Substitutions in a helical minibinder against a stress-response A/B barrel protein

The target was a stress-response A/B barrel domain-containing protein, possibly one domain of it. Its site combined a helical surface with a neighbouring strand, and an 85-residue minibinder lay against it through two helices.

Target sequence: MIRHIVPFRLKHGKGTPEEAGFLAALAKLAEIPGVLNLQVLPQISRKNDFDYGVSMEFASNADYQAYNDHPDHVAFVQGRWLPEVAAFLEIDFILDWGVADTAQPVTINPEG

Starting binder sequence: NEEEEEALKEAVKMELLNEMFALYMLLIEVVKNPEEARDVRRLKNRFMREMMNNPDLSIEEQRKAFRKFLREMLKILRRYLKRQQ

Co-folded model of the target and the binder:
């Protein structure tokens, strides 16, 4: 299972209708098949300048790749993300990893 | 004039991001191996982040970054094609 996390900052001012519209459009990505547990959350650490983060999970790398290339995701990226996001960072984690499994600790690279 | 230059910088940035995304969509349909597909995705995301997170890039710097993106995509495609042999 993969957790996909993207902290971001918008070009829109806080509390504006434009910000609310963006966050609502982002939340609709939860409707794309294979997207699990999508959350849009405020970022509160003083150690960075991101305003929010979006978090979601995928059962497999195949589901993640299908999401990334889904027409609704592509349309959102081109129509909303590119013009309205001022900064972002993409962070992906493996959720079913443990200390006992450290022989392959940082890859979800299938051998086949 | 400064307003015109900033508008042109933004227009070029959006043009290059859209061209990157179109190329990404073509390559991800061709490159089916998990390793190369991951590299294509990482390169697309790196370029997108570089362009969006650095608002002060000149037009020439933007174009230079795009040429680098193209060269790196070609390297991934060549590696993929060699594996098909």
């Amino acid at each position: 299972m993969i957790r996909h996390i993207v902290p971001f900052r918008l070009k829109h001012g806080k509390g504006t209708p434009e910000e609310a519209g963006f966050l609502a459009a982002l939340a609709k990505l939860a409707e794309i098949p294979g997207v699990l547990n999508l959350q849009v959350l405020p970022q509160i650490s003083r150690k960075n300048d991101f305003d929010y983060g979006v978090s979601m999970e995928f059962a497999s790398n195949a589901d993640y790749q299908a999401y990334n290339d889904h027409p609704d995701h592509v349309a959102f990226v081109q129509g909303r993300w590119l013009p309205e996001v001022a900064a972002f960072l993409e962070i992906d984690f493996i959720l079913d990893w443990g200390v006992a499994d450290t022989a392959q600790p940082v890859t979800i690279n299938p051998e086949g | 004039n400064e307003e015109e230059e900033e508008a042109l910088k933004e227009a070029v940035k959006m043009e290059l991001l859209n061209e990157m995304f179109a190329l990404y969509m073509l390559l991800i349909e061709v490159v089916k191996n998990p390793e190369e597909a991951r590299d294509v995705r990482r390169l697309k995301n790196r370029f997108m982040r570089e362009m969006m997170n650095n608002p002060d890039l000149s037009i020439e710097e933007q174009r230079k970054a795009f040429r680098k993106f193209l060269r790196e995509m070609l390297k991934i495609l060549r590696r993929y094609l060699k594996r098909q042999q």

All structures and binding effects described here were computed, and none was measured.

The site ran from the polar target residues Asn61, Gln65, Asn68 and Asp69, through a largely hydrophobic patch of Val74, Val77, Trp81, Leu82 and Val85, to the strand bearing Phe88, Leu89 and Glu90. Target Lys11 sat in a nearby loop. Each trial altered the parent, meaning the best binder so far.

Trial 1. The pair p.Lys44Ser + p.Asn53Leu, both in helix 2, made binding less likely by the model. Binder Lys44 had hydrogen-bonded to target Asn68, while Asn53 had rested on target Ala87 and bonded to the Phe88 backbone. Serine is much shorter than lysine, and a leucine side chain cannot hydrogen-bond. Either loss could have mattered, but the variant had no reliable placement to inspect. The parent was kept.

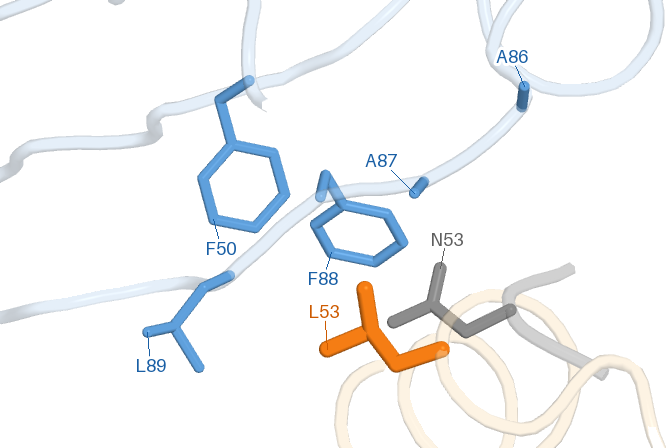
Binder p.Asn53Leu near target Ala87, Phe88 and Leu89, with the old side chain gray, the new one orange and target residues blue. Each close-up shows one of several predicted models, with close polar atoms joined by dashes; the discussion ignores those that don't recur across predictions.

Trial 2. With p.Met14Gln in helix 1, the model rated the binder more likely to bind. Methionine had lain against target Leu82 and Pro83. Glutamine instead hydrogen-bonded to the Leu82 backbone, and binder Phe21 gained contact with that leucine. An amide of similar length apparently made better use of this spot by engaging the main chain. This variant became the parent.

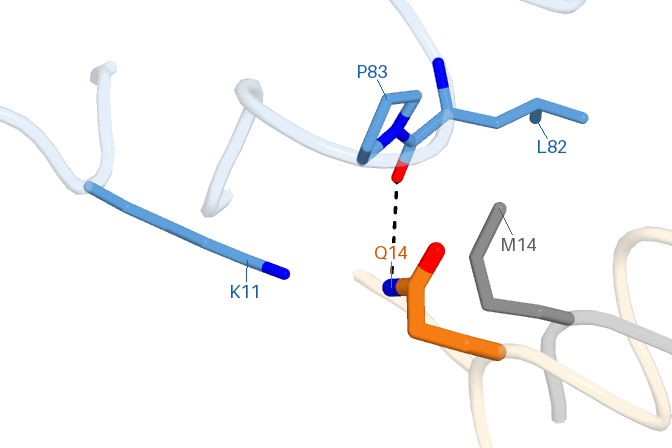
Binder p.Met14Gln with target Lys11, Leu82 and Pro83.

Trial 3. The variant p.Glu10Tyr + p.Arg41Tyr was far less likely to bind, by the model. In helix 1, binder Glu10 had formed a salt bridge with target Lys11. In helix 2, Arg41 had packed against and hydrogen-bonded to target Gln65 and paired with Asp69. The neutral tyrosines removed both charges, a plausible reason why no dependable pose emerged. Neither was retained.

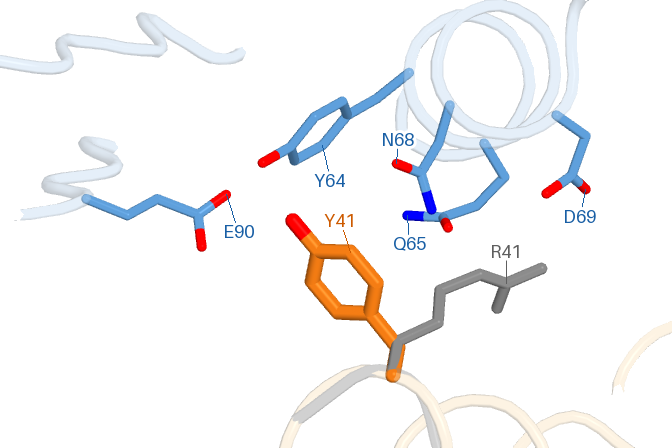
Binder p.Arg41Tyr overlaid on the parent's pose, with target Gln65, Asn68 and Asp69.

Trial 4. The substitution p.Leu17Phe in helix 1 left the binder much less likely to bind in the model. Leucine had only grazed target Leu82, and the phenylalanine variant could not be placed with confidence. The ring may have been hard to accommodate in this parent, one helical turn from binder Phe21, though the contacts did not establish that. The parent stood.

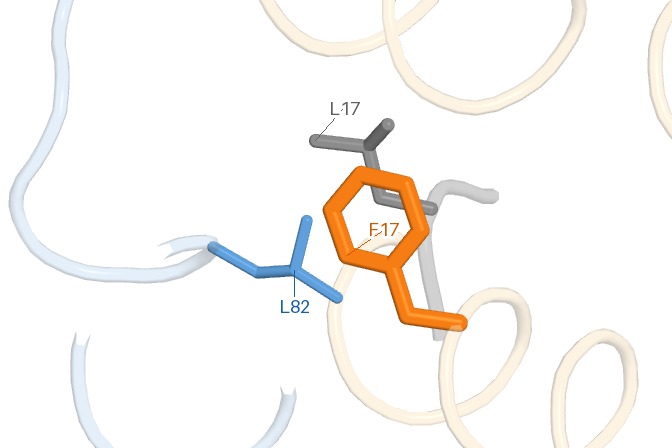
Binder p.Leu17Phe beside target Leu82.

Trial 5. Predicted binding became far less likely with p.Arg41Glu + p.Met52Ile, both in helix 2. Glutamate put a negative charge where binder Arg41 had paired with the acidic target Asp69. Branched isoleucine replaced a flexible methionine that had nestled against target Leu82, Val85 and Phe88. Repulsion and poor fit were both possible, but the pose was too uncertain to tell. Both were dropped.

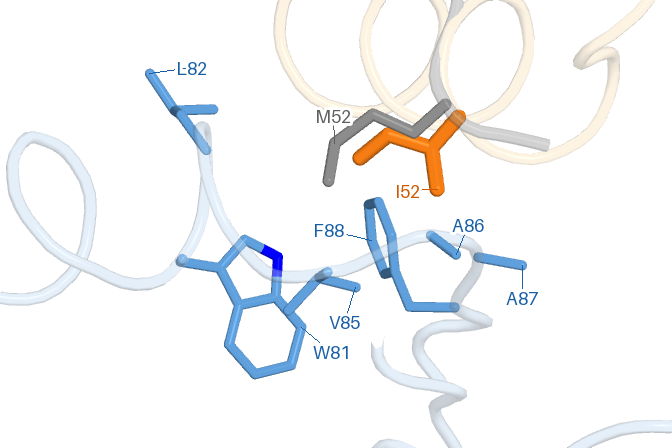
Binder p.Met52Ile overlaid on the parent's pose, with target Trp81, Leu82, Val85 and Phe88.

Trial 6. The model judged p.Gln14Asn + p.Phe21Trp, in helix 1, much less likely to bind. Asparagine, one carbon shorter than glutamine, may have fallen short of the target Leu82 backbone. Tryptophan may have been too large for the surface that binder Phe21 had covered, across target Val74, Val77, Gln78 and Leu82. No credible pose resulted, and the parent remained.

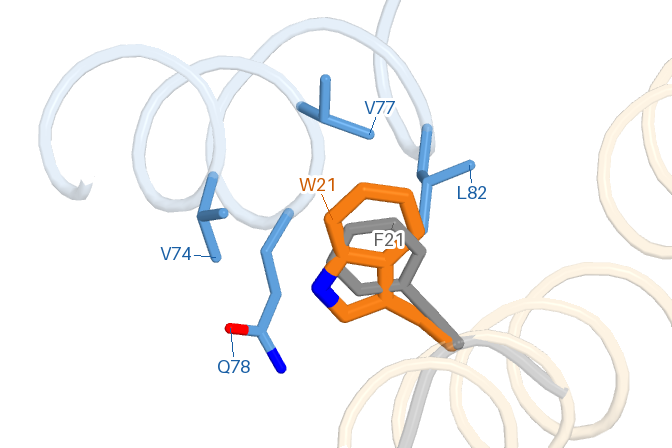
Binder p.Phe21Trp overlaid on the parent's pose, with target Val74, Val77, Gln78 and Leu82.

Trial 7. Combining p.Leu17Ala + p.Arg41Gln made binding far less likely by the model. Alanine shortened a binder side chain that had only just reached target Leu82. Glutamine could still hydrogen-bond, but lacked the reach and charge that arginine had brought to target Gln65 and Asp69. The complex was unresolved, neither change could be singled out, and both were discarded.

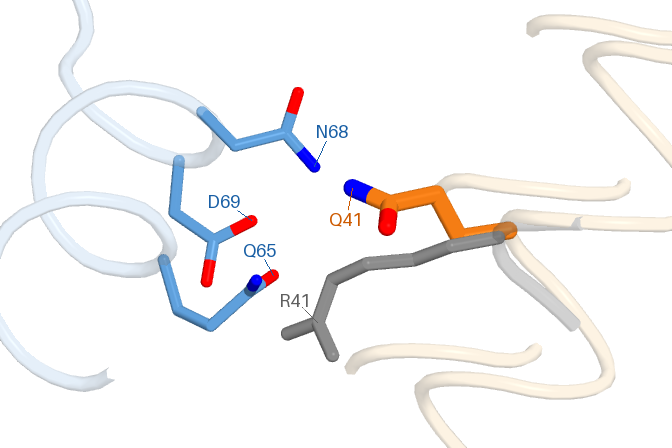
Binder p.Arg41Gln overlaid on the parent's pose, with target Gln65, Asn68 and Asp69.

Trial 8. By the model, p.Arg41Asn was less likely to bind. The binder lost its well-defined pose when a short amide replaced the arginine that had engaged target Gln65 and Asp69. As a lone substitution, this showed that position 41 mattered, probably through length, charge or both. Arginine stayed.

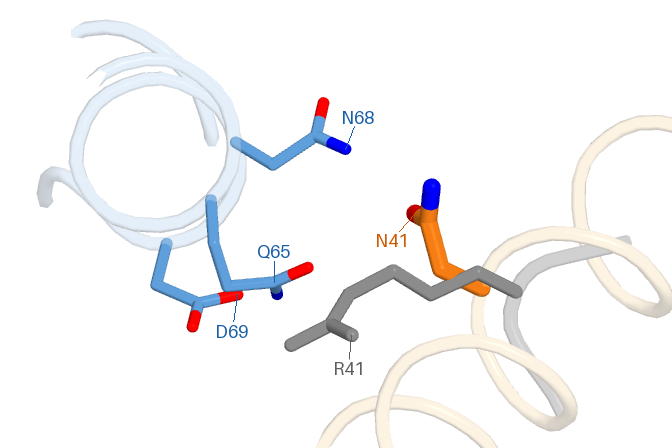
Binder p.Arg41Asn with target Gln65, Asn68 and Asp69.

Trial 9. In helix 1, p.Phe21Met made the binder more likely to bind, by the model. Methionine kept the contacts with target Val77 and Gln78 but gave up Val74 and Leu82, and binder Arg41 lost its salt bridge to target Asp69. The contacts therefore did not explain the gain, although a flexible hydrophobic chain may have fitted more easily than a rigid ring. Met21 was carried forward.

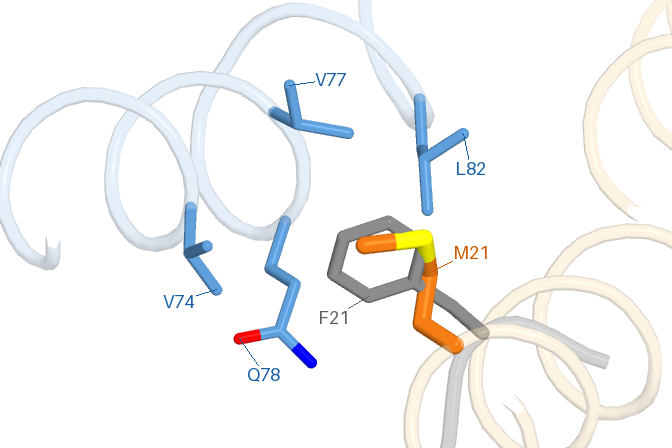
Binder p.Phe21Met with target Val74, Val77, Gln78 and Leu82.

Trial 10. With p.Met52Lys in helix 2, the modelled binder was far less likely to bind. Methionine had sat among target Trp81, Leu82, Val85 and Phe88, and the lysine variant found no convincing position. Lysine is similarly long and flexible, so the likely cost was placing a charge in this hydrophobic pocket. The parent was unchanged.

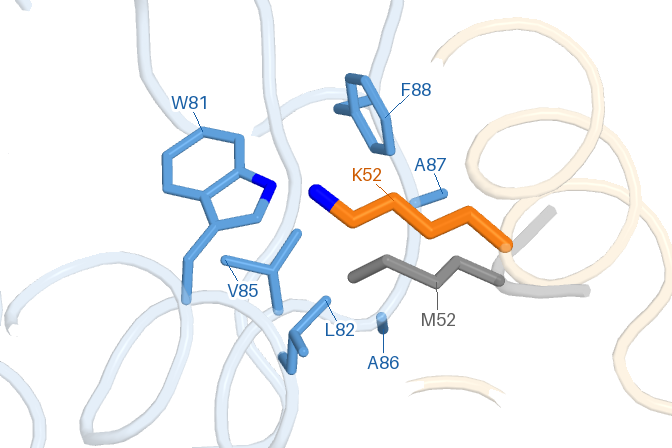
Binder p.Met52Lys overlaid on the parent's pose, with target Trp81, Leu82, Val85 and Phe88.

Trial 11. The double substitution p.Met21Gln + p.Arg49Lys was much less likely to bind in the model. Glutamine brought a polar tip to where binder Met21 had met target Val77 and Gln78. In helix 2, lysine kept the charge of Arg49 but lacked its flat guanidinium group, which may have helped it lie against target Phe88. Without a trustworthy pose, the effects could not be separated. Neither was kept.

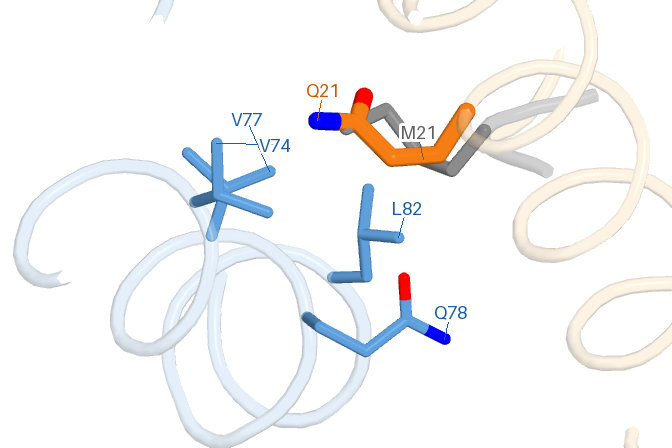
Binder p.Met21Gln with target Val74, Val77, Gln78 and Leu82.

Trial 12. Binding was less likely, by the model, for p.Met21Leu + p.Arg41Phe. Binder Leu21 touched target Gln78 but no longer Val77. Phe41 leaned on target Tyr64 and Asn68, in place of arginine's packing and hydrogen bond with Gln65. Elsewhere, binder Ile28 met target Asp69, Lys44 bonded to Asn68, and Arg49 formed a salt bridge with Glu90. These additions apparently did not offset the losses, and the parent was retained.

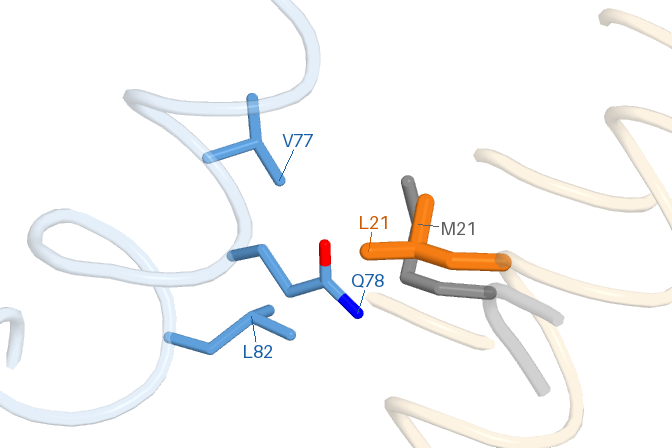
Binder p.Met21Leu with target Val77, Gln78 and Leu82.

Trial 13. The model found p.Leu17Phe + p.Arg49Gln far more likely to bind. Binder Phe17 packed against target Leu82, as leucine had. Gln49 kept arginine's contact with target Phe88, added Leu89 and hydrogen-bonded to the Glu90 backbone. Binder Met20 also reached target Leu82, and Tyr24 bonded to Gln65 and settled against Asp69, while Asn53 left Ala87. Because p.Leu17Phe had fared badly in trial 4, its effect may have depended on the slimmer Met21, or Gln49 may have outweighed it. No trial tested Gln49 alone. Both entered the parent.

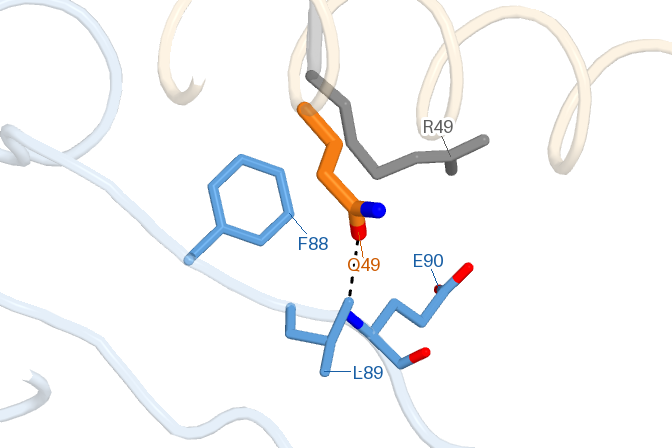
Binder p.Arg49Gln with target Phe88, Leu89 and Glu90.

Trial 14. After p.Met21Glu, the binder was far less likely to bind by the model. Whereas methionine had packed against target Val77 and Gln78, glutamate merely brushed Val74 and Gln78. Binder Glu10 lost its bridge to target Lys11, Gln14 and Met20 lost their hold on Leu82, and Asn53 regained Ala87. A charge facing this hydrophobic surface probably loosened much of helix 1. Methionine was kept.

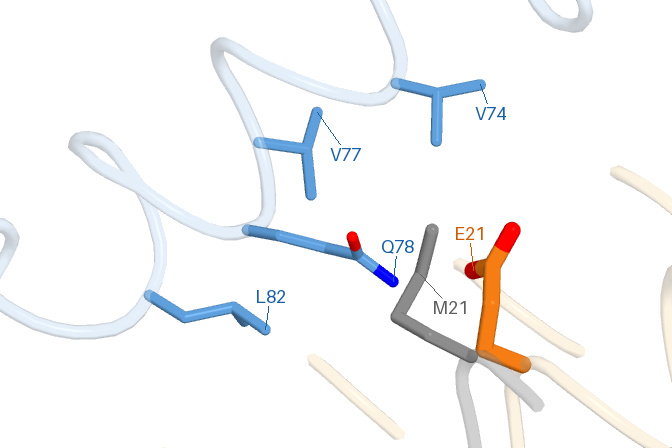
Binder p.Met21Glu with target Val74, Val77, Gln78 and Leu82.

Trial 15. The variant p.Gln14Trp was much less likely to bind, according to the model. Tryptophan lay on target Leu82 and Pro83, as the original methionine had, without glutamine's backbone hydrogen bond. Binder Met20 also lost target Leu82, although Met48 gained Val77 and Asn53 gained Ala87. Bulk seemed a poor exchange for a well-placed amide, and Gln14 stayed.

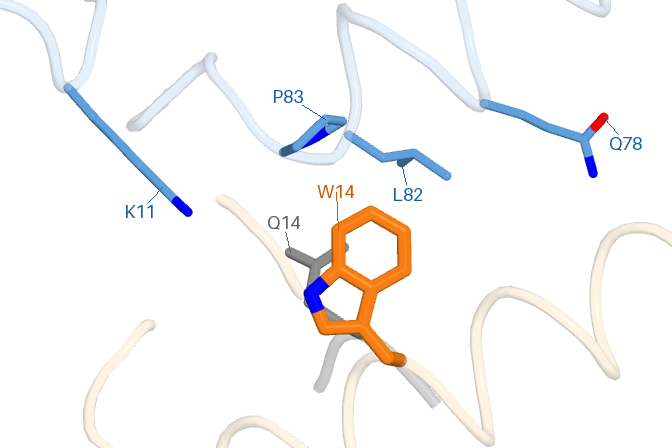
Binder p.Gln14Trp with target Lys11, Gln78, Leu82 and Pro83.

Trial 16. Modelled binding was far less likely with p.Glu10Lys + p.Arg38Leu. Binder Lys10 held no stable contact where glutamate had paired with target Lys11. In helix 2, Leu38 skimmed target Asn61 and Gln65 just as arginine had. Binder Gln14 lost its bond to the target Leu82 backbone, while Asn53 picked up Ala87. The charge reversal was the likelier cause, though it was not tested alone. Neither change was adopted.

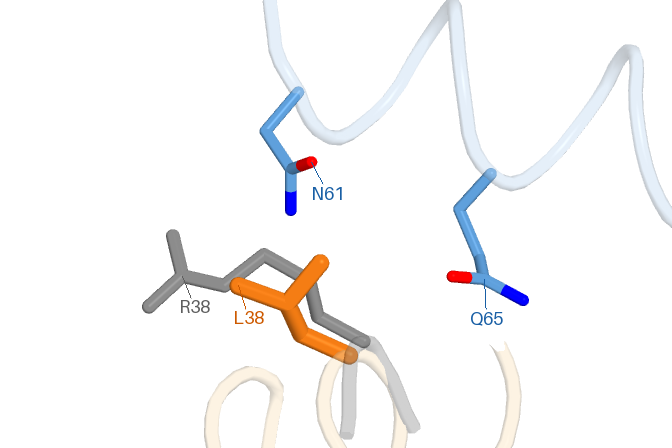
Binder p.Arg38Leu with target Asn61 and Gln65.

The best design came from trial 13 and carried p.Met14Gln + p.Leu17Phe + p.Phe21Met + p.Arg49Gln. By the model it was far more likely to bind than the starting binder, and its interface was predicted with confidence.

Final binder sequence: NEEEEEALKEAVKQELFNEMMALYMLLIEVVKNPEEARDVRRLKNRFMQEMMNNPDLSIEEQRKAFRKFLREMLKILRRYLKRQQ

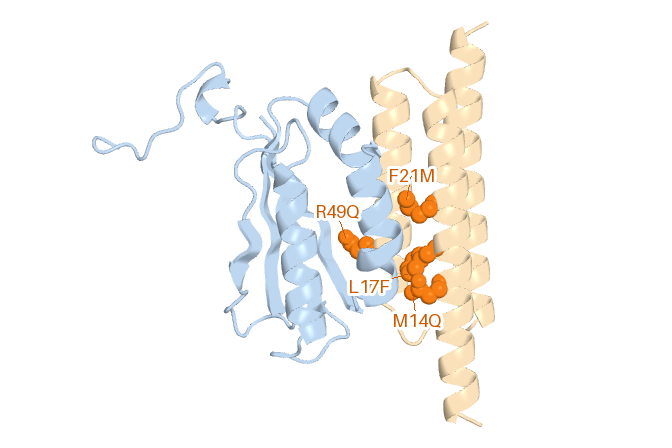
The final complex, with the target pale blue, the binder pale orange and side chains that differ from the start as orange spheres.

The predictions favored a hydrophobic centre around target Leu82 and Phe88, covered by binder Phe17, Met20, Met48 and Met52. Methionine was the preferred residue at binder position 21, against target Val77 and Gln78. Phe17 was supported only in the company of Met21 and Gln49.

Around that centre, the predictions favored amides that reached the target's backbone: binder Gln14 to Leu82, Gln49 to Glu90 and Asn53 to Phe88. Only Gln14 was shown to help on its own. At the polar end, binder Tyr24 hydrogen-bonded to target Gln65, Asn68 and Asp69, and Arg41 to Asn61 and Gln65. Every variant lacking Arg41 did worse, although its salt bridge proved dispensable. An acid at binder position 10, facing target Lys11, also appeared worth keeping.

The clearest things to avoid, by the model, were glutamate at binder position 21, lysine at 52, tryptophan at 14 and asparagine at 41. More broadly, the predictions favored keeping charge out of the hydrophobic centre and giving the surrounding polar groups enough length to reach their partners.